Engineer: A loop histidine sits in the site where this nanobody is modelled on its target, bacterial guanyl-specific ribonuclease Sa.

The target sequence: MSLSSLPVEAQTAQRLIHAGGPFPYSKDGIVFGNRERLLPRHPRGYYREYTVQTPGSRDRGARRIVCGGQQATAPEACYYTDDHYASFRLIAQ

The starting binder: QVQLVESGGGLVQVGGSLRLSCVVSGSIFDPYRVGWYRQAPGKRREMVADISGDGDTYYAGSVKGRFTISRDNAKKTSYLQMNNVKPEDTGVYYCRLIGRRSYWGQGTQVTVSS

Predicted complex (target, then binder):
Amino acid sequence: MSLSSLPVEAQTAQRLIHAGGPFPYSKDGIVFGNRERLLPRHPRGYYREYTVQTPGSRDRGARRIVCGGQQATAPEACYYTDDHYASFRLIAQ
Amino acid sequence: QVQLVESGGGLVQVGGSLRLSCVVSGSIFDPYRVGWYRQAPGKRREMVADISGDGDTYYAGSVKGRFTISRDNAKKTSYLQMNNVKPEDTGVYYCRLIGRRSYWGQGTQVTVSS
Repeated sequence: MSLSSLPVEAQTAQRLIHAGGPFPYSKDGIVFGNRERLLPRHPRGYYREYTVQTPGSRDRGARRIVCGGQQATAPEACYYTDDHYASFRLIAQ
Repeated sequence: QVQLVESGGGLVQVGGSLRLSCVVSGSIFDPYRVGWYRQAPGKRREMVADISGDGDTYYAGSVKGRFTISRDNAKKTSYLQMNNVKPEDTGVYYCRLIGRRSYWGQGTQVTVSS
């Protein structure tokens, strides 16, 4: 799915990922384990997760972007979830 | 081959507590995220809480601070402790084992009465 078809908050999060932050939540940028193997298999440390803000919410909500790659600011692929990691959709550039 | 069975539902008074269990058979349990969902009559099924294989938890805002999700990987069981229940907690509660395929239980009814 294209980046432009995602909520504006996801587009904002994608820009922050490429800029290296600053991120609004302390858990933004931590390693995502992919233990359920819903994403393509890679060694631990390849994937990092980031919050996508939910308008009007006081907490992190259920929206995330997970990006994989050697460099956090130049990810090879990013995926969007709006159901707290239960499913992912590839973000097309 | 994979079966999820919820139990522990029933009638509970407002402000009371209830503990739901979800026993998984026929598959590997511990790498997979377990979710609890609920559905009130005429409403869409909504996520209540989930727990990763590592024990990381998430709660919907409507239950945060009142419900606690846990898991016992040796027993292939997830628990949902419901405290200080409210009338809006009434519904059928489902557990879900999230992986390459998702598996659902049949549900257990929770009814909150005054």

Analyst: That is target H84, with another loop, R35 to L38, also part of the site. Numbering is sequential along each chain, not an antibody scheme. Every structure here, and the effect of every edit, is computed rather than measured.

Engineer: Does the design with P31H and Y58L gain or lose affinity?

Analyst: It is predicted to lose a great deal. In the parent, our best design so far, CDR1's P31 grazes target R35 and E36, while CDR2's Y58 rests against target G61, A62 and H84. The edited binder cannot be placed reliably, and neither edit can be singled out.

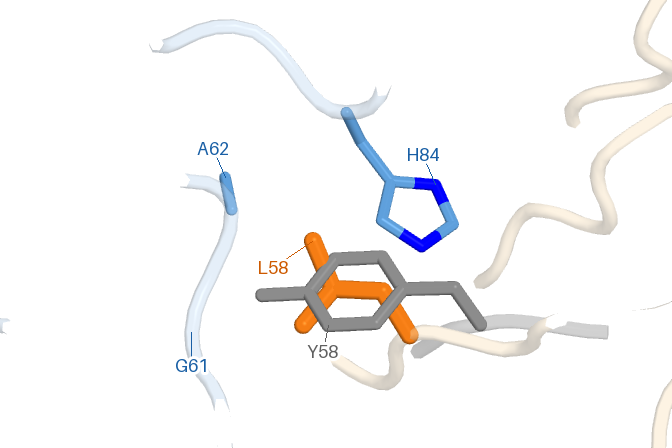
Y58L beside target G61, A62 and H84, with the old side chain gray, the new one orange and target residues blue. These views use one predicted model apiece and draw its polar contacts as dashes; the discussion ignores those that don't recur across predictions.

Engineer: Which way do R33L and Y58S shift affinity?

Analyst: Sharply downward, by prediction, with no dependable binding position. CDR1's R33 lies against target Y85 and holds target E36 through a salt bridge and a backbone hydrogen bond. Leucine cannot supply that charge, and serine lacks the ring of binder Y58.

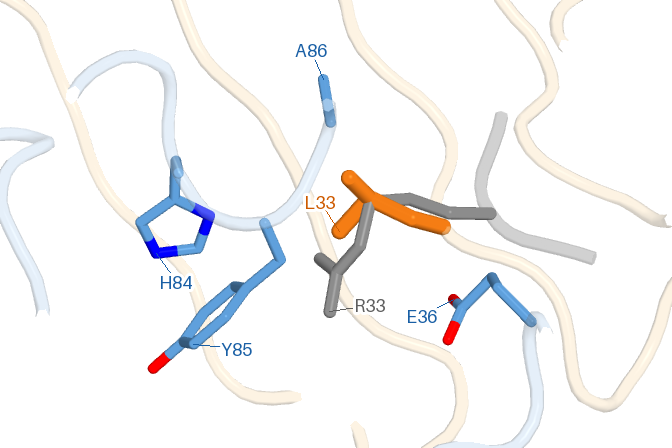
R33L with target E36, H84, Y85 and A86.

Engineer: Is the R33G and D54G design a poorer binder than the parent?

Analyst: Yes, far poorer in the model, and again its placement is uncertain. The glycines remove the side chains that pair binder R33 with target E36 and CDR2's D54 with target R35, so lost charge matching is a plausible cause.

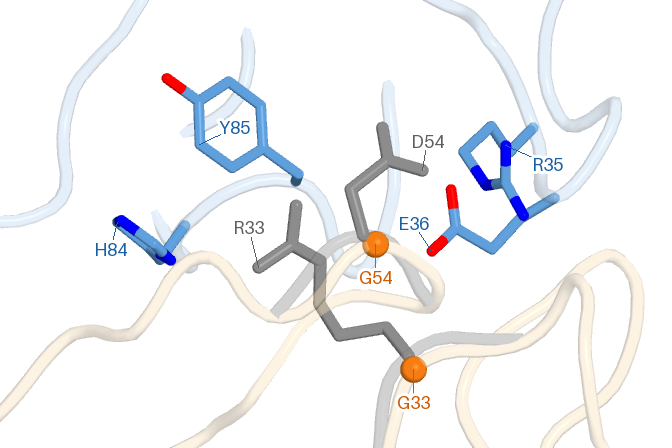
R33G and D54G laid onto the parent's pose, with target R35, E36, H84 and Y85.

Engineer: How would you categorise F29S?

Analyst: As predicted to enhance affinity, so it joins the parent. Neither side chain at this CDR1 position keeps contact with the target, which suggests an indirect effect through the loop. Binder D30 gains a salt bridge to target R37, and binder P31 settles against target R35. Meanwhile binder Y32 leaves target E36, and binder R33 loses its bonds to that glutamate.

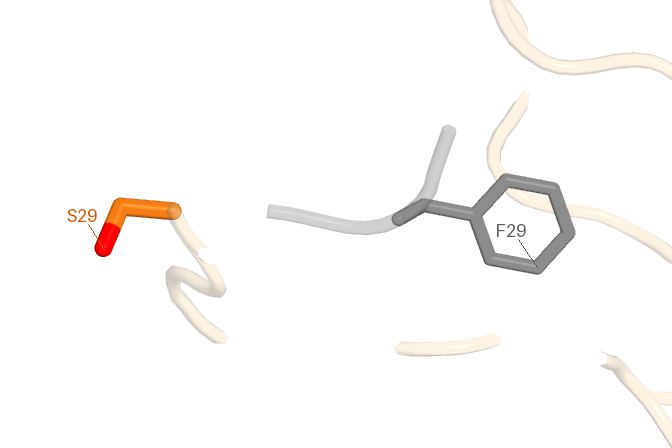
F29S, with the old binder laid onto the new pose and no target residue near enough to draw.

Engineer: Would Y58M hurt the binder's grip?

Analyst: Yes, the modelled grip weakens. Methionine still meets target H84 but gives up target G61 and A62. A broad, flat ring probably covers these small residues better than a flexible chain does.

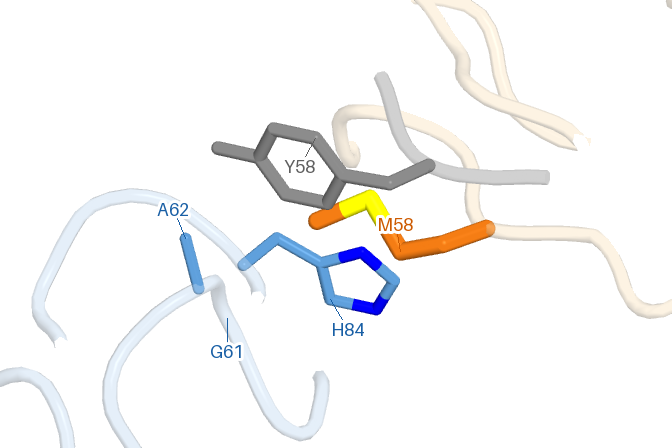
Y58M with target G61, A62 and H84.

Engineer: What do D50N and R96F do to binding strength?

Analyst: Predicted strength falls steeply, and no trustworthy complex emerges. CDR2's D50 touches and hydrogen-bonds to target H84, while CDR3's R96 only skims target A86. Both edits remove a charge, and either could be responsible.

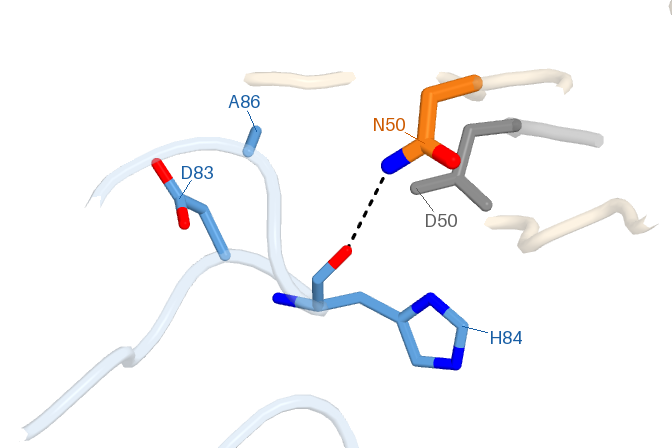
D50N with target D83, H84 and A86.

Engineer: Do T57N and G99F bring a gain or a loss?

Analyst: A predicted gain, and both carry forward. In CDR3, G99 hardly reaches target E36 and L38, whereas phenylalanine lies against target E36 and R37, whose long side chains offer carbon surface for a ring. In CDR2, N57 comes just within reach of target H84.

Binder R33 recovers its salt bridge to target E36 and meets target Y85, and binder I98 reaches target L38, though binder D30 lets go of target R37. The ring looks the likelier contributor, but it is not isolated.

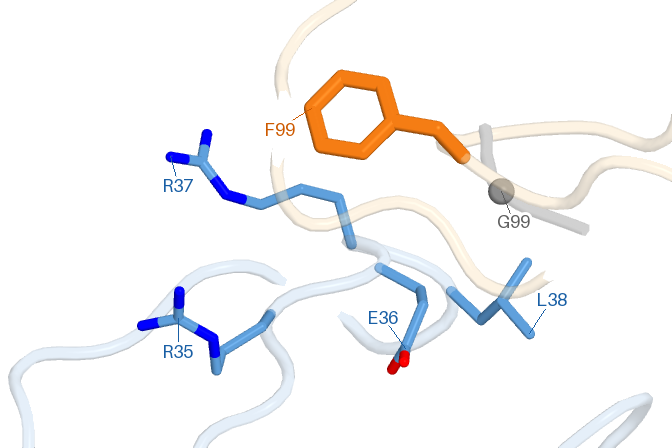
G99F with target R35, E36, R37 and L38.

Engineer: Where does affinity go with P31L and R96K?

Analyst: Likely nowhere, so the parent stays. Leucine rests on target R35 as proline does, and lysine keeps both arginine's charge and its faint contact with target A86.

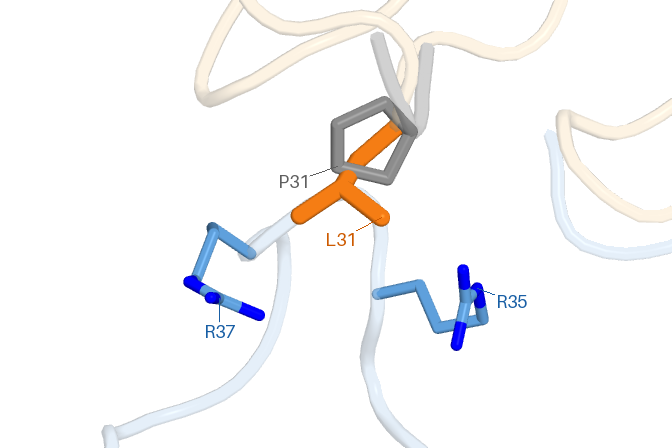
P31L with target R35 and R37.

Engineer: Do R33I and F99Y make a poorer binder?

Analyst: Yes, a much poorer one by prediction. Tyrosine keeps the ring against target E36 and R37. Isoleucine still touches target E36 and Y85, but loses the salt bridge to E36 and a hydrogen bond to target H84. New contacts from binder G53 and D56 do not compensate. I suspect the missing polar bonds, though the added hydroxyl may matter too.

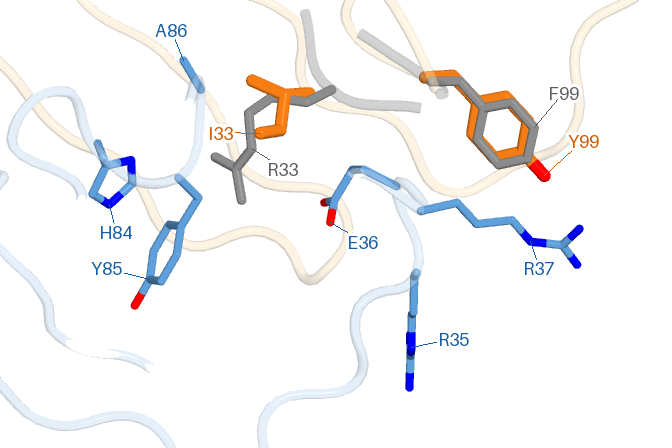
R33I and F99Y with target R35, E36, R37, H84, Y85 and A86.

Engineer: Are R33K and D56Y enhancing, reducing or neutral?

Analyst: Affinity-reducing, as modelled. Lysine touches target E36 and bonds to the backbone of target H84, but lacks arginine's salt bridge and its contact with target Y85. In CDR2, Y56 trades aspartate's hydrogen bond to target H84 for a glancing touch on target K27. Positive charge alone may not replace arginine's flat, branched tip.

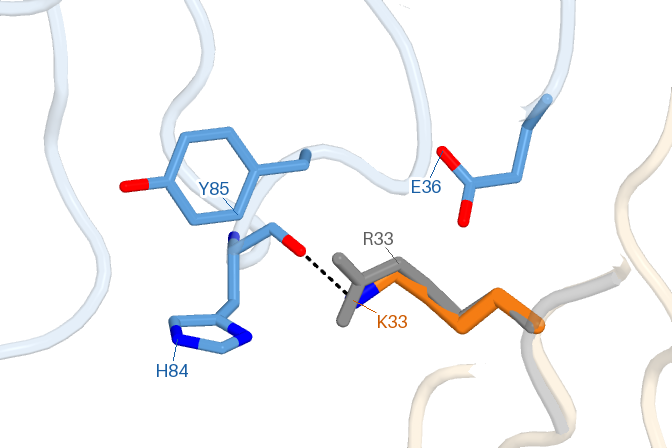
R33K with target E36, H84 and Y85.

Engineer: Would P31N and I98V weaken the hold?

Analyst: No, they are expected to improve it, and both enter the parent. N31 stays against target R35, and the smaller V98 still meets target L38 and A86. Elsewhere, binder R33 adds a hydrogen bond to the backbone of target H84, and binder R96 forms a salt bridge with target D83. The binder may seat better, but neither edit can take the credit alone.

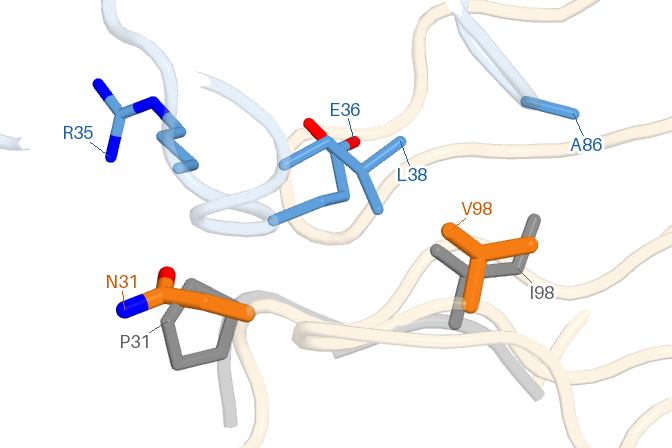
I98V and P31N with target R35, E36, L38 and A86.

Engineer: What is the impact of R96Y and R101L?

Analyst: Computed binding strength decreases. Tyrosine cannot keep the salt bridge to target D83 and only brushes target A86. Further along CDR3, leucine loses arginine's marginal contact with target L38. The broken bridge seems the more substantial loss.

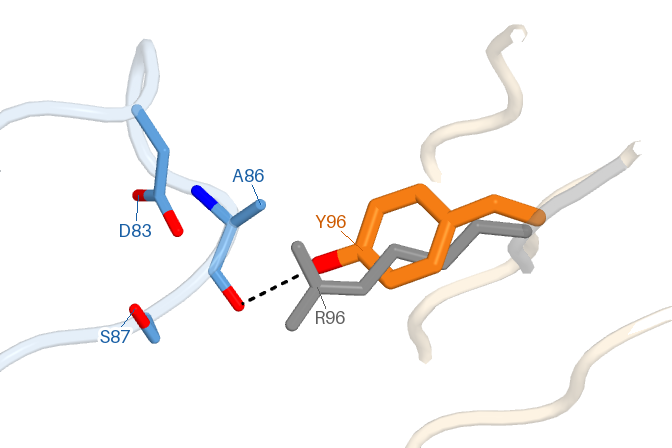
R96Y with target D83, A86 and S87.

Engineer: Does D50A gain or lose affinity?

Analyst: It loses predicted affinity. Aspartate touches and hydrogen-bonds to target H84, while alanine makes no lasting contact. This lone edit supports keeping a carboxylate beside the histidine.

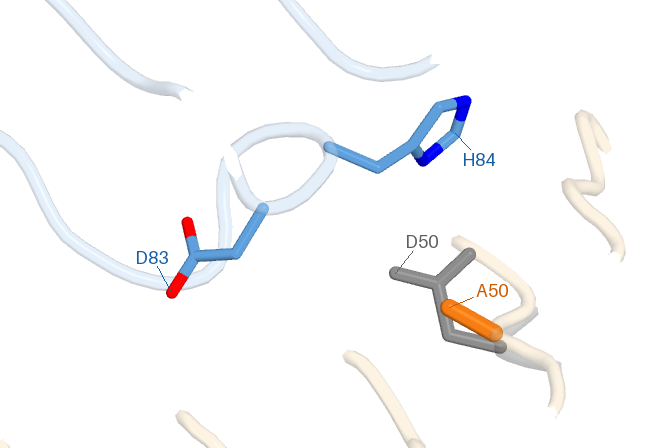
D50A with target D83 and H84.

Engineer: In which direction does S52T move affinity?

Analyst: Far downward, in the prediction. Serine and threonine at this CDR2 position both just graze target E36, and binder R33 even gains contact with target A86. The contacts do not explain the drop.

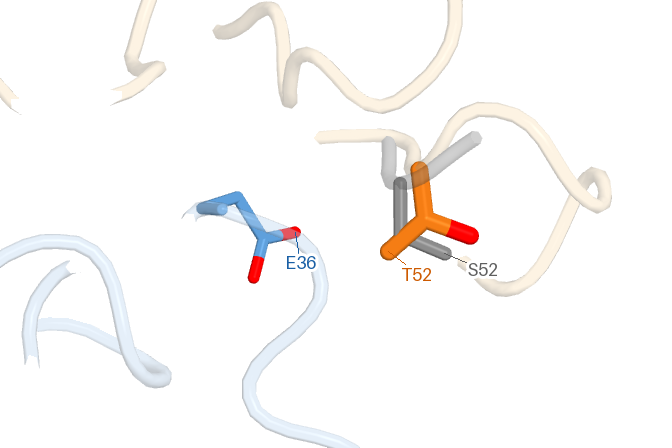
S52T with target E36.

Engineer: Is the D54Y and R100Q design poorer than the parent?

Analyst: No, it is modelled as about equivalent, and the parent stands. Tyrosine replaces the salt bridge to target R35 with simple contact. In CDR3, glutamine still touches target R37 without setting a like charge beside it, and the backbone hydrogen bond to target E36 survives. A loss and a gain may cancel, or both may be minor.

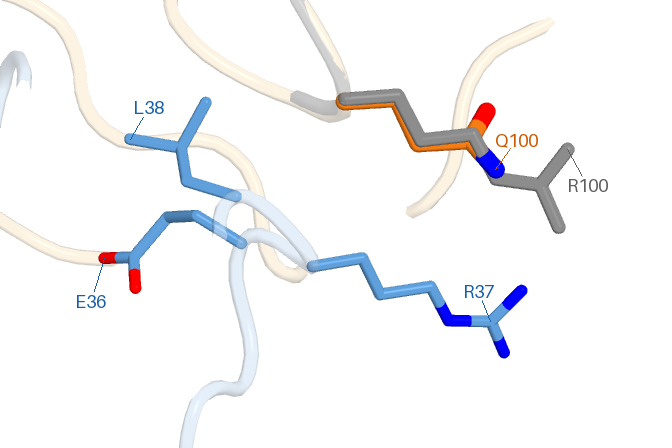
R100Q with target E36, R37 and L38.

Engineer: Which category fits R33K with F99G?

Analyst: Strongly affinity-reducing, by prediction. Lysine keeps the hydrogen bonds to target H84 but loses target E36 and Y85, and glycine removes the ring from target E36 and R37. Binder V98 also leaves target L38, and binder R96 parts from target D83. Both edits strip support from target E36, which probably contributes.

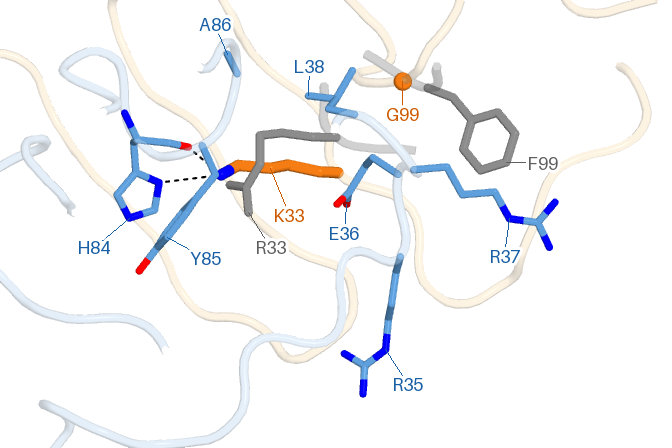
R33K and F99G with target R35, E36, R37, L38, H84, Y85 and A86.

Engineer: Would D56E hurt the grip?

Analyst: No, predicted binding holds steady, and the parent is kept. Glutamate loses aspartate's hydrogen bond to target H84, and binder R33 loses its bond to that residue's backbone, while binder V98 gains contact with target E36. The bond from D56 therefore looks dispensable.

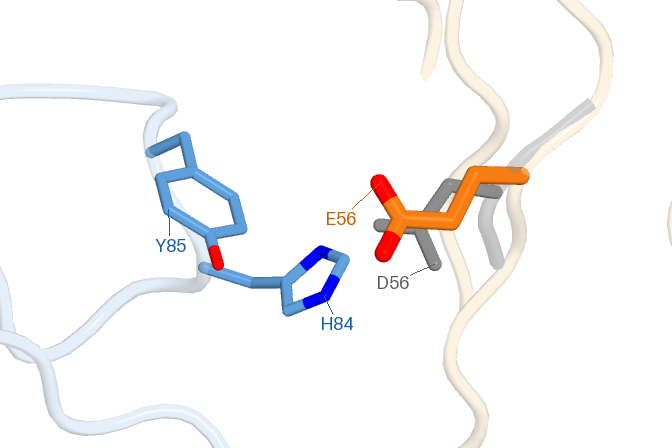
D56E with target H84 and Y85.

Engineer: How do R33Q and F99R affect binding strength?

Analyst: It drops greatly in the model. Glutamine touches target E36 and A86 and bonds to the backbone of target H84, but cannot form a salt bridge. R99 leaves target E36 and puts positive charge beside target R37, while binder D54 ends up near acidic target E49. These mismatches probably outweigh new contacts from binder S52 and G53.

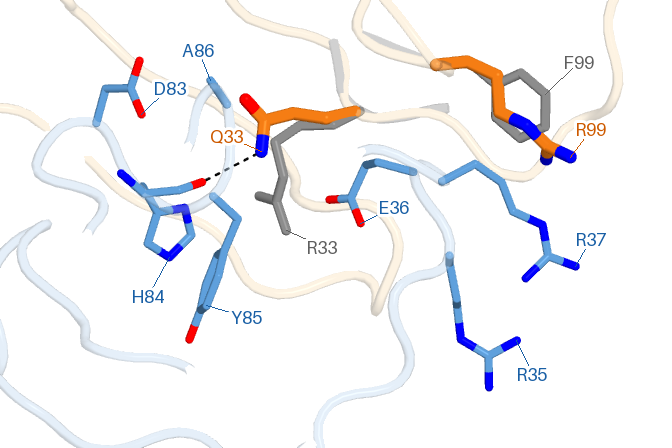
R33Q and F99R with target R35, E36, R37, D83, H84, Y85 and A86.

Engineer: Do S52G and V98L gain or lose affinity?

Analyst: They are predicted to lose it. G52 still skims target E36, and L98 still meets target L38 and A86. Yet binder D54 and R96 lose their salt bridges to target R35 and D83, and binder R33 loses its bond to the backbone of target H84. Extra bulk or a looser CDR2 could be shifting the fit.

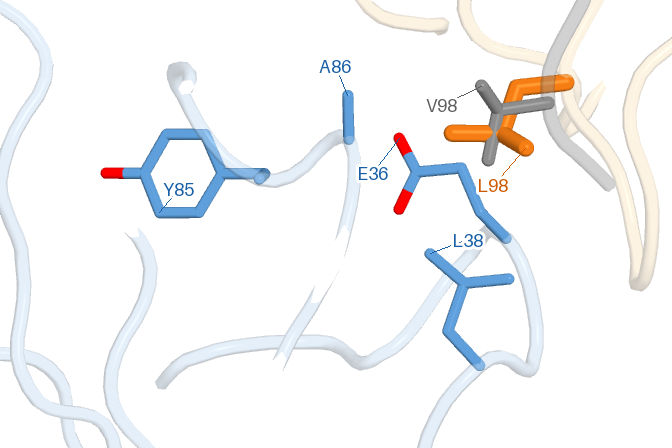
V98L with target E36, L38, Y85 and A86.

Engineer: Which design comes out best overall?

Analyst: The one carrying F29S, P31N, T57N, I98V and G99F. Its predicted binding is far better than the start's, and its interface is modelled with confidence.

Its sequence: QVQLVESGGGLVQVGGSLRLSCVVSGSISDNYRVGWYRQAPGKRREMVADISGDGDNYYAGSVKGRFTISRDNAKKTSYLQMNNVKPEDTGVYYCRLVFRRSYWGQGTQVTVSS

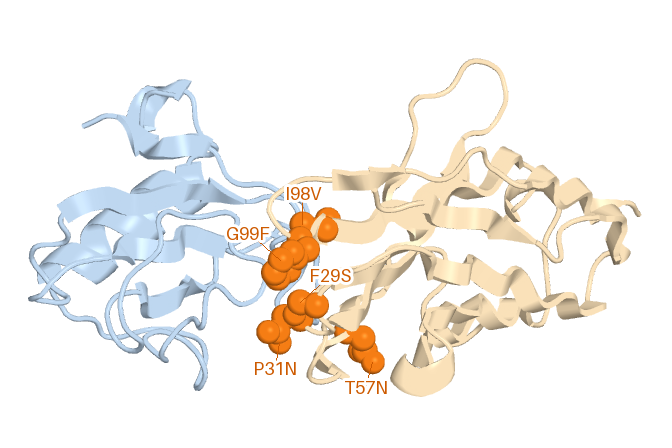
The final complex, target pale blue and binder pale orange, with side chains that differ from the start as orange spheres.

Engineer: What does this target want from a binder?

Analyst: The predictions favor arginine at binder position 33, linking target E36, H84 and Y85. Every design replacing it fares worse, though each carries another edit too. Around target H84 they favor aspartate at binder 50 and tyrosine at binder 58, whose ring also covers target G61 and A62. In CDR3 they lean toward phenylalanine at 99 against target E36 and R37, compact valine at 98 against target L38 and A86, and arginine at 96 facing target D83.

In the binder's other positions, serine is preferred at 29, away from the target, and at 52, while 31, 54, 56 and 100 tolerate some change. The predictions argue against threonine at 52, stripping the side chain from 50, removing the ring at 58 and, less certainly, adding positive charge at 99 beside target R37.